Student: The target is a DUF4440 domain-containing protein from Rathayibacter.

Target sequence: MCIEEVGPVEAVRAFVTAYDEWAQRGYTRSVPEELAEAVTEKLFPDLDSDARWYSRGKVRQVGSMVVSEVELLSYSSSDAVVGALLDTTGIRVLANGKETFRSTEEKDLIHRVRISLVFDGRWRIDVIDTVE

Starting antibody Fv: VH: QVQLVQSGAEVKKPGASVKVSCKAFGYFVRFFDIHWVRQAPGQGLEWVGWISMFFGDTNYAQKFQGRVTMTRDTSISTAYMELSRLRSDDTAVYYCARSALNVNVFDIWGQGTMVTVSS VL: DIQMTQSPSSVSASVGDRVTIACRASESVSDELNWYQQRPGKAPQLLIYAADELQSGVPSRFSGSGSGTDFTLTINSLQPEDFATYYCQQIYSSPLTFGGGTKLEIK

In silico complex, binder last:
């Protein structure tokens, strides 16, 4: 764990890894400190919503997202935008202890995203948009 | 920050079909359902059914079975509800609402789509 | 289907009043009961879930109670923005049914 080793790209990868680990544990009713520190106050309410609802729904992820085609789209001293593909094809979901069967659609499990970050002593995730 | 935005008002004749869209913005979430709830003028709320955005599974209230079809296109984060063989008593505002998987609590609602069925 | 009966159907009250709205299920729904507020011309908004859990951002003057078949929404110290229609909803079994609503009007 680097104290400050801090490209916007590495911040995105760390966030995805931490989020996968959280989902794999079945979420918690509050946002883990590592994730809370990785995001801005603008994005935090979305994580807080995930904490509340997914823990209540007893949702647990099996498997991990794969991050690929990572591209630094813009970069300044205070702001960055990272593009990536988030590949969820390896993920299964348990809800209420039952495996929720992945049904008929497979082509829509890979998502192109645009991730905006701001620097405030570290790069923090500010916005995650799907780009279609 | 998450919003659900629905398609515009529709005027239809009895016997026609209507398809309403519901698009999610400002949000990266994978494990949720879209529920459809309607409200006739001056009346209460009536649950129509749901579709899972991630899995594509559907569940319809028995009253609508055979007349309603719910679909989605995850590439544009959009759910659809189609109601066929419209009758005058199908006149209502149709809302979409989001719930996390297996929770059935509607924390975010679309603005509603007025569907008017008249001869 | 589980029928949800709200009472009263309407109530007139003044700013500062305490208002209580009842919701009765035709069979037990455990604590799987939500409350929504709908202002005129607007979509419903979640107030309370699991009978007594307050949604994020909802003022603490709102509270819910009950389990099984009898549920209550209470508004302490009514404010001008609280004039709306309130709906209960059971989520215990499909179809997910709503109460008929309670319209809260300014006296």
């Amino acid at each position: 764990m680097c104290i400050e080793e801090v490209g916007p790209v590495e911040a995105v990868r760390a966030f995805v890894t931490a989020y996968d680990e959280w989902a794999q544990r079945g979420y918690t009713r509050s946002v883990p400190e590592e994730l809370a520190e990785a995001v801005t106050e603008k994005l935090f309410p979305d994580l807080d919503s995930d904490a509340r609802w997914y823990s209540r729904g007893k949702v647990r992820q099996v498997g991990s997202m794969v991050v690929s085609e990572v591209e630094l789209l813009s970069y300044s001293s205070s702001d960055a935008v990272v593009g990536a593909l988030l590949d969820t094809t390896g993920i299964r979901v348990l809800a209420n202890g039952k495996e929720t069967f992945r049904s008929t659609e497979e082509k829509d499990l890979i998502h192109r995203v645009r991730i905006s970050l701001v620097f405030d002593g570290r790069w923090r995730i500010d916005v995650i948009d799907t780009v279609e | 920050q998450v919003q659900l935005v629905q398609s515009g008002a529709e005027v239809k004749k009895p016997g026609a079909s209507v398809k309403v869209s519901c698009k999610a913005f400002g949000y990266f979430v994978r494990f949720f359902d879209i529920h459809w709830v309607r409200q006739a003028p001056g009346q209460g709320l009536e649950w129509v059914g749901w579709i899972s955005m991630f899995f594509g599974d559907t569940n319809y209230a028995q009253k609508f079975q055979g007349r309603v079809t719910m679909t989605r296109d995850t590439s544009i984060s959009t759910a659809y509800m189609e109601l066929s063989r419209l009758r005058s008593d199908d006149t209502a505002v149709y809302y979409c609402a989001r719930s996390a998987l297996n929770v059935n609590v509607f924390d975010i609602w679309g603005q509603g789509t007025m569907v008017t069925v008249s001869s | 289907d589980i029928q949800m009966t709200q009472s009263p159907s309407s109530v007139s009250a003044s700013v500062g009043d305490r208002v209580t709205i009842a919701c009765r299920a035709s069979e037990s729904v455990s604590d799987e009961l939500n409350w929504y507020q709908q202002r005129p011309g607007k979509a419903p908004q979640l107030l309370i879930y699991a009978a007594d859990e307050l949604q994020s951002g909802v003022p603490s003057r709102f509270s819910g109670s009950g389990s099984g078949t009898d549920f209550t929404l209470t508004i302490n110290s009514l404010q001008p923005e609280d004039f709306a229609t309130y709906y209960c909803q059971q989520i215990y079994s499909s179809p997910l049914t709503f109460g008929g609503g309670t319209k809260l009007e300014i006296k």

Tutor: Every structure and binding effect we discuss is a computational prediction, not a measurement.

Student: What does H:V103D do to affinity for the target?

Tutor: It sharply reduces predicted affinity, so the start remains the reference, our best design so far. H: and L: mark the heavy and light chains, each numbered sequentially; unprefixed residues are the target's. H:Val103, in CDR-H3, rests against Trp53 and Arg56, and with aspartate there is no reliable bound structure. An acid might seem a good partner for arginine, but putting a charge against the tryptophan ring probably costs more than it returns.

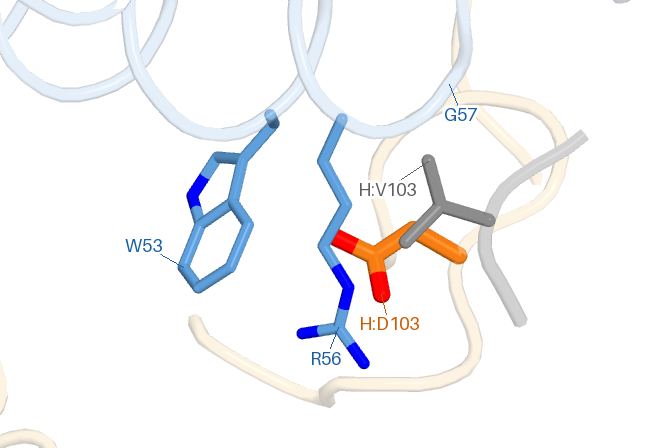
H:V103D beside Trp53, Arg56 and Gly57, with the old side chain gray, the new one orange and target residues blue. The close-ups each come from a single predicted structure, whose polar contacts are dashed; the text follows the consensus of the predictions, so the two can differ.

Student: Can you tell me whether H:F31Y improves or worsens binding?

Tutor: It improves predicted binding and becomes the reference. In CDR-H1, H:Phe31 lies against Tyr54, Val59 and Val93, and its backbone hydrogen-bonds to Tyr54. Tyrosine keeps all that and adds a hydrogen bond to Gln61. The hydroxyl seems to suit the polar edge of this hydrophobic patch, even though H:Phe54 loses contact with Leu109 and H:Leu101 with Ala95.

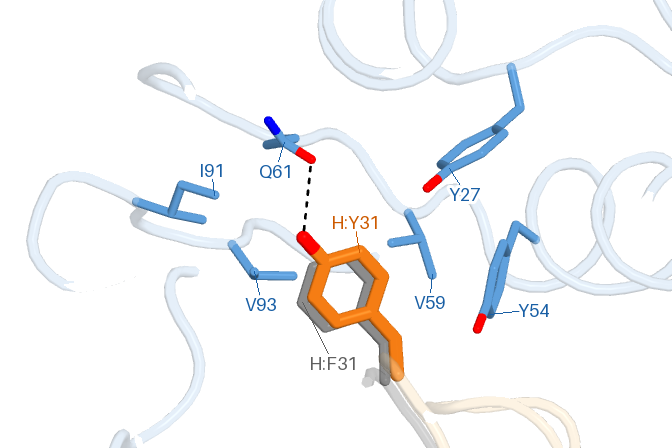
H:F31Y among Tyr54, Val59, Gln61 and Val93.

Student: What is the expected outcome of H:V29N/H:F54Y relative to the reference?

Tutor: Likely comparable, so neither mutation is kept. H:Val29 in CDR-H1 has no lasting target contact, and asparagine only grazes Tyr54. At H:54 in CDR-H2, either ring sits against Val93, so the interface changes little.

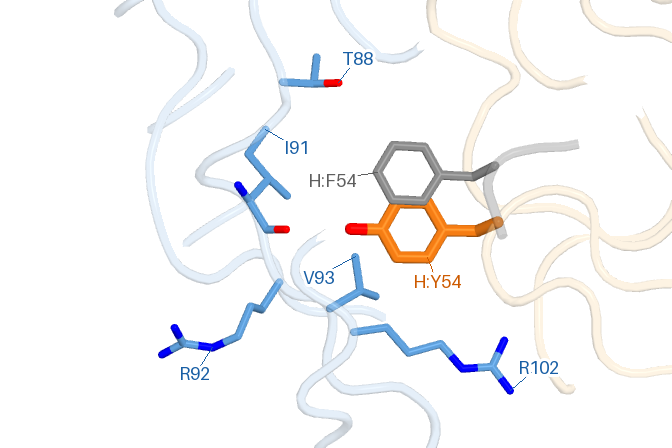
H:F54Y near Ile91, Val93 and Arg102.

Student: How does H:V29N/H:M53R stack up against the reference?

Tutor: Roughly level in predicted binding, and the reference stands. H:Asn29 brushes Asp50 and Tyr54, while neither methionine nor arginine at H:53 in CDR-H2 engages the target consistently. The added charge apparently finds no partner there.

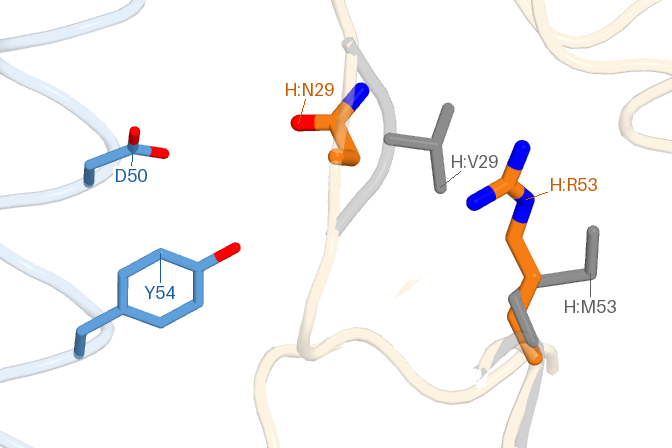
H:V29N/H:M53R with Asp50 and Tyr54.

Student: Suppose H:F54Y/H:N102G/L:Q55H is introduced. What happens to binding?

Tutor: Predicted binding increases, making this the reference. H:Tyr54 keeps the Val93 contact and now hydrogen-bonds to the Ile91 backbone. Glycine at H:102 in CDR-H3 gives up asparagine's bond to the Gly57 backbone. In CDR-L2, L:Gln55 skims Arg52 and Trp53, and histidine only Trp53.

Elsewhere, H:Gly26 gains a backbone-to-backbone hydrogen bond with Ile128, H:Tyr27 meets Leu47 and H:Arg30 forms a salt bridge with Asp20, while H:Val103 leaves Arg56. The binder may be settling differently, but no single mutation can take the credit.

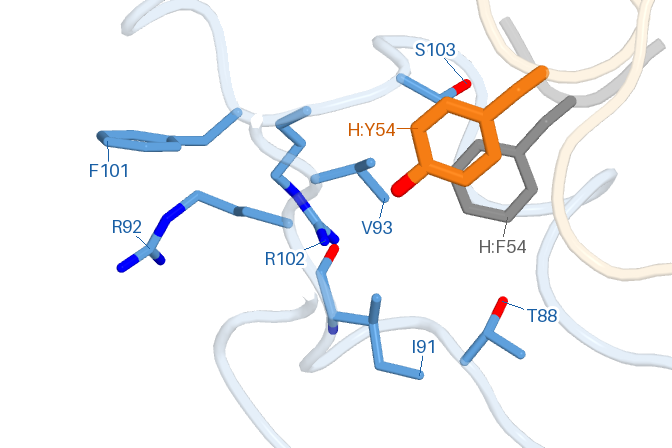
H:F54Y with Ile91, Val93, Phe101 and Arg102.

Student: What does H:Y27R/H:F28D/L:Y49L do to affinity?

Tutor: It greatly reduces predicted affinity and is dropped. In CDR-H1, H:Tyr27 nestles among Leu43, Asp46, Leu47, Asp50 and Ile128, hydrogen-bonding to Asp50, while H:Phe28 contacts Leu86, His111, Ile128 and Thr130. The framework residue L:Tyr49 leans on Trp53 and Arg56. The variant has no dependable placement on the target. Charged side chains plausibly cannot replace the CDR-H1 rings' packing, though the light-chain change may also contribute.

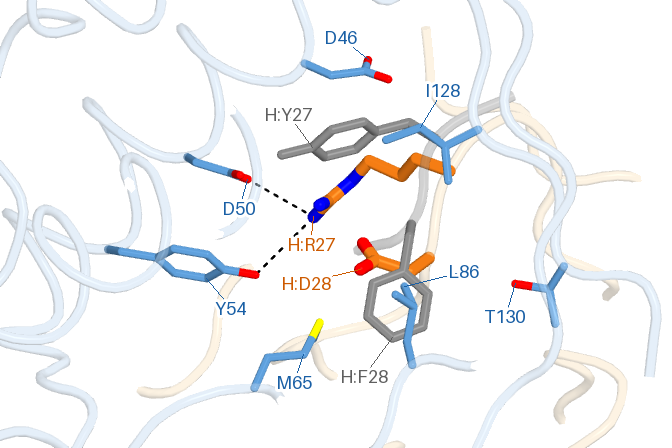
H:Y27R/H:F28D near Asp46, Asp50, Leu86 and Ile128.

Student: Does H:F32Y/H:D33N/L:H55Q improve or worsen binding?

Tutor: It improves modelled binding and is carried forward. Neither H:32 nor H:33, both in CDR-H1, holds a target contact before or after. L:55 returns to glutamine, lightly touching Arg52 as well as Trp53. H:Val103 regains Arg56, and L:Leu46 loses Trp53. These contacts do not explain the gain.

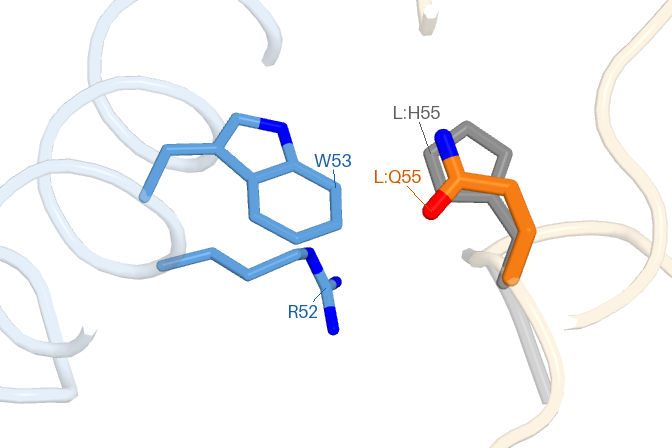
L:H55Q beside Arg52 and Trp53.

Student: What outcome is expected for H:G26E/H:Y31V/H:Y54L?

Tutor: Likely severely impaired, so the reference is unchanged. The backbone of H:Gly26 in CDR-H1 hydrogen-bonds to Ile128 and Asp129, H:Tyr31 bonds to Tyr54 and Gln61, and H:Tyr54 lies against Val93 and Leu109. No convincing complex emerges after the mutations. Glutamate might obstruct glycine's close approach, and the aliphatic replacements lack the tyrosines' rings and hydroxyls, but the trial cannot separate these effects.

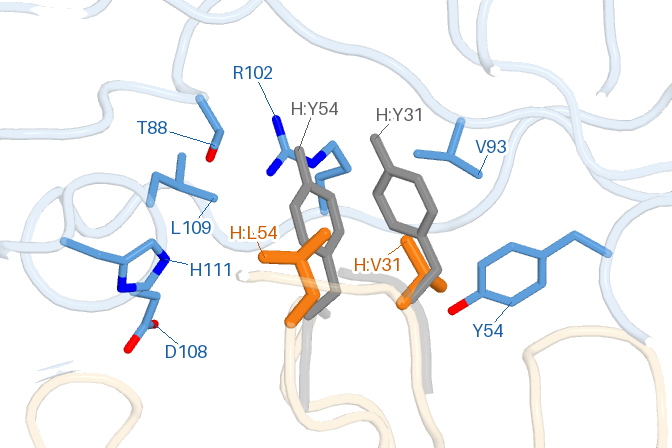
H:Y31V/H:Y54L with Tyr54, Val93, Arg102 and Leu109.

Student: How does H:Y31K/L:Y49E compare with the reference?

Tutor: Far behind it in predicted binding, and it is set aside. It removes the H:Tyr31 ring from Tyr54 and Val93, and the L:Tyr49 ring from Trp53. The variant's position is too uncertain to assign new contacts. Presumably these surfaces suit aromatic rings better than charged groups, which are costly to take out of water.

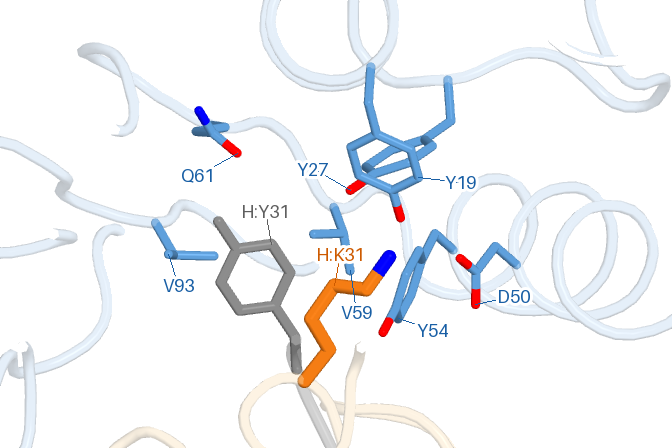
H:Y31K, overlaid on the earlier design's pose, near Tyr54, Val59, Gln61 and Val93.

Student: If H:V29N/H:F55N goes in, what happens to binding?

Tutor: Computed binding increases, and this becomes the reference. H:Phe55 in CDR-H2 lies across Thr100, Phe101 and Arg102; asparagine keeps the Arg102 contact and hydrogen-bonds to the Phe101 backbone. Neighbouring H:Tyr54 picks up Thr100 and Arg102, and the H:Thr74 hydrogen bond moves from Asp108's backbone to its side chain. H:29 stays peripheral, grazing Asp50 in addition to Tyr54.

The smaller amide at H:55 may supply a polar bond while making room for the adjacent ring. The earlier neutral pairs containing H:V29N point that way, but H:F55N is not isolated here.

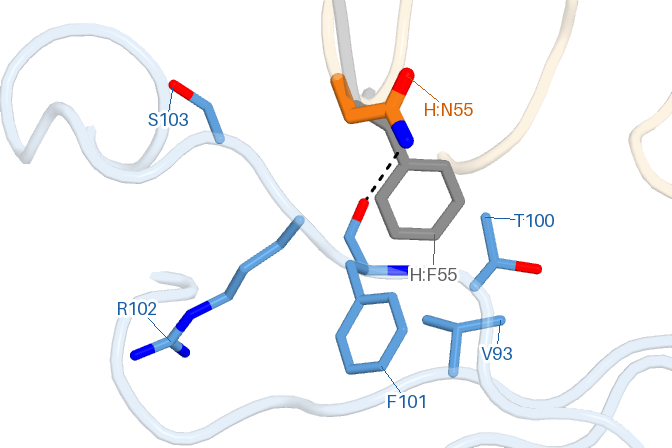
H:F55N beside Thr100, Phe101 and Arg102.

Student: What does H:Y31W/H:D107N/L:A50I do to affinity?

Tutor: It reduces predicted affinity and is not retained. Tryptophan at H:31 keeps Tyr54 and Val93 and reaches Ile91, but loses Val59 and touches Gln61 without a hydrogen bond. At H:107 in CDR-H3, asparagine still rests on Trp53 but trades aspartate's hydrogen bond with that residue for one with Ser49. In CDR-L2, L:Ile50 presses on Arg56, which alanine hardly reaches, while L:Tyr49 loses that contact. The new contacts may not repay the lost hydrogen bonds, though no one mutation can be blamed.

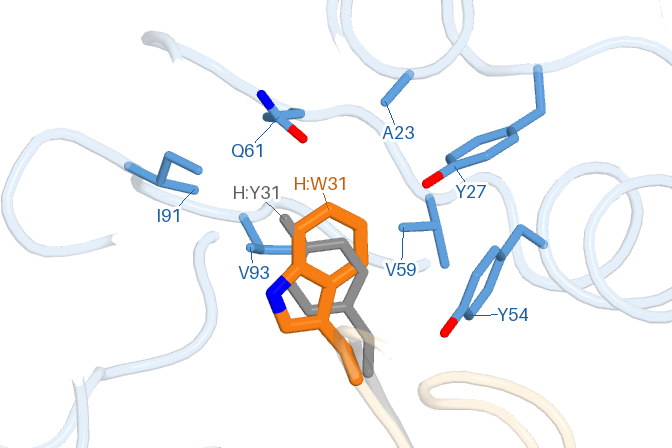
H:Y31W among Tyr54, Val59, Gln61, Ile91 and Val93.

Student: Is binding improved or worsened by H:F28L/H:Y54K/H:G102N?

Tutor: It is predicted to be much worse, so the reference holds. Leucine at H:28 contacts Tyr19 and Leu47 instead of phenylalanine's site around Leu86 and His111. H:Tyr27 moves into that site, leaving Leu43 and Asp46, and H:26 and H:28 lose their backbone bonds to Ile128. H:Lys54 merely brushes Phe101 and Ser103, whereas tyrosine covers Val93, Thr100 and Arg102. H:Asn102 exchanges glycine's bond to Asn96 for one to the Gly57 backbone and meets Ala95. Both a displaced CDR-H1 and weaker CDR-H2 packing could contribute.

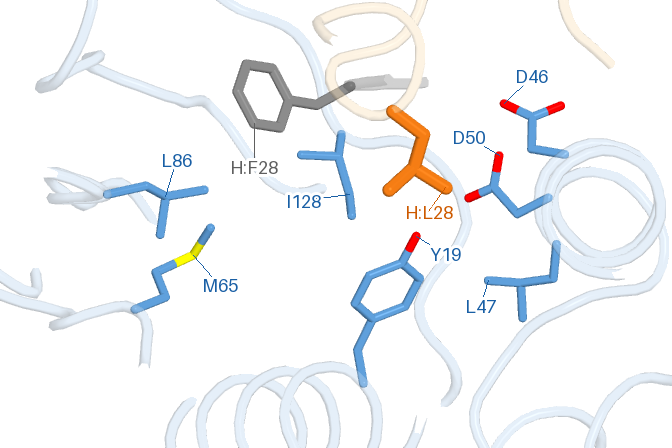
H:F28L with Tyr19, Leu47, Leu86 and Ile128.

Student: What should I expect from H:F28N/H:Y31Q relative to the reference?

Tutor: Likely heavily impaired binding, and neither mutation is kept. H:Asn28 maintains none of phenylalanine's contacts. H:Gln31 retains Tyr54 and Val93 but loses Val59 and the Gln61 bond. H:Gly26 also lets go of Ile128 and Asp129. Gains elsewhere, including a salt bridge from H:Lys23 to Glu132, apparently cannot make up for replacing broad rings with small polar amides.

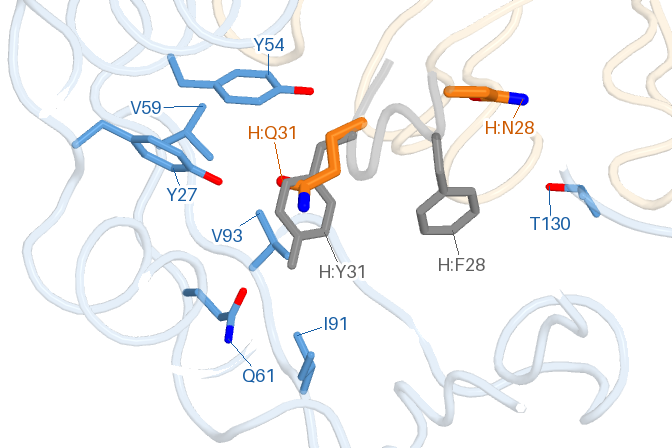
H:F28N/H:Y31Q near Tyr54, Val59, Gln61, Val93 and Thr130.

Student: Where does H:Y27V stand against the reference?

Tutor: Behind it in modelled binding, so tyrosine stays. Valine keeps Asp46 and Leu47 and finds Phe15 and Tyr19, but loses Leu43, the Asp50 hydrogen bond and the backbone pairing with Ile128. H:Gly26 loses its backbone bonds too, and H:Phe28 leaves His111 while gaining Phe15 and Tyr19. This single mutation suggests that hydrophobicity alone is insufficient: tyrosine's reach and hydroxyl seem to keep the loop aligned.

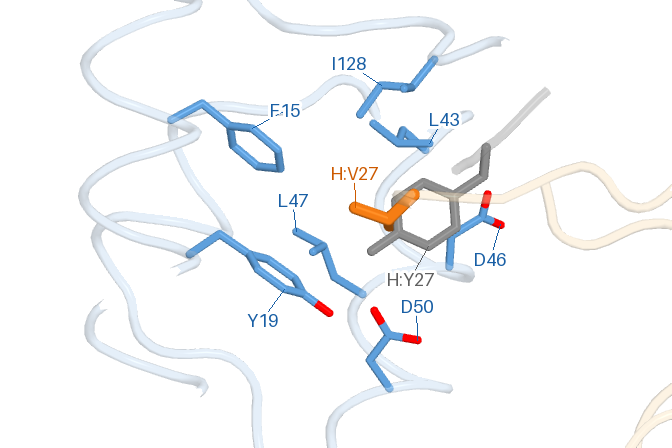
H:Y27V among Phe15, Tyr19, Asp46, Leu47, Asp50 and Ile128.

Student: What happens to binding with H:Y27K/H:F28N/H:V103W?

Tutor: Predicted binding decreases steeply, and the reference is retained. The mutations remove the rings that flank Ile128 and put a bulky tryptophan where H:Val103 meets Arg56. No trustworthy bound arrangement results. Losing the CDR-H1 packing would fit earlier trials, but tryptophan's own effect is unknown.

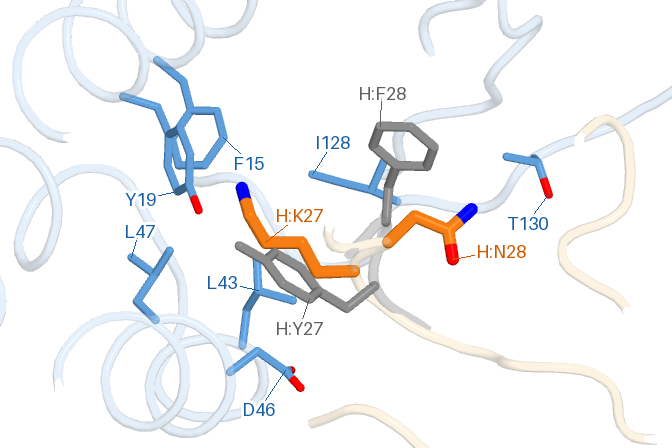
H:Y27K/H:F28N, overlaid on the earlier design's pose, near Leu43, Asp46, Leu47, Ile128 and Thr130.

Student: Which design is best overall?

Tutor: The one carrying H:V29N/H:F31Y/H:F32Y/H:D33N/H:F54Y/H:F55N/H:N102G, with the original light chain. It is predicted to bind far better than the start, and its interface is modelled with confidence.

Final sequence: VH: QVQLVQSGAEVKKPGASVKVSCKAFGYFNRYYNIHWVRQAPGQGLEWVGWISMYNGDTNYAQKFQGRVTMTRDTSISTAYMELSRLRSDDTAVYYCARSALGVNVFDIWGQGTMVTVSS VL: DIQMTQSPSSVSASVGDRVTIACRASESVSDELNWYQQRPGKAPQLLIYAADELQSGVPSRFSGSGSGTDFTLTINSLQPEDFATYYCQQIYSSPLTFGGGTKLEIK

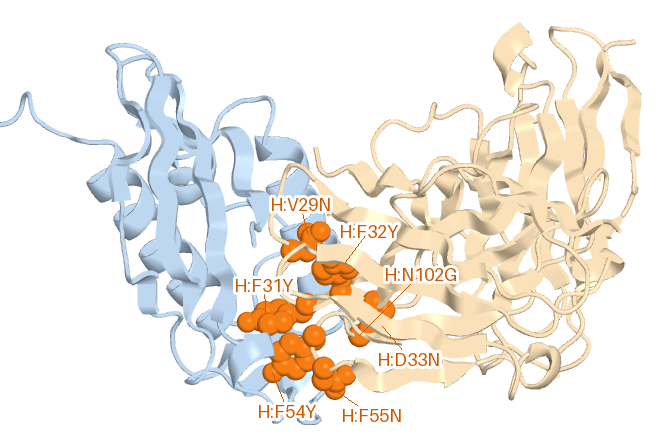
The whole final complex, with the target pale blue, the binder pale orange and side chains that differ from the start as orange spheres.

Student: What does this target want from a binder?

Tutor: The predictions favor an aromatic CDR-H1: tyrosine at H:27 reaching Asp50, phenylalanine at H:28 against Leu86 and His111, and glycine at H:26, with this stretch of backbone paired to Ile128. At H:31 they favor tyrosine, which combines hydrophobic packing with a bond to Gln61. Single mutations support the choices at H:27 and H:31; the others rest on combinations.

In CDR-H2, they favor tyrosine at H:54 against Val93 and asparagine at H:55 bonding to the Phe101 backbone, although these, like glycine at H:102, arrive alongside other changes. Around Trp53 and Arg56, the favored design keeps the small nonpolar H:Ala100, H:Val103 and H:Val105, the L:Tyr49 ring and the H:Asp107 hydrogen bond.

They disfavor aspartate at H:103, valine at H:27, and combinations that replace the CDR-H1 contact rings with charged or smaller side chains. Polar groups fare best where they add a hydrogen bond while the surrounding packing survives.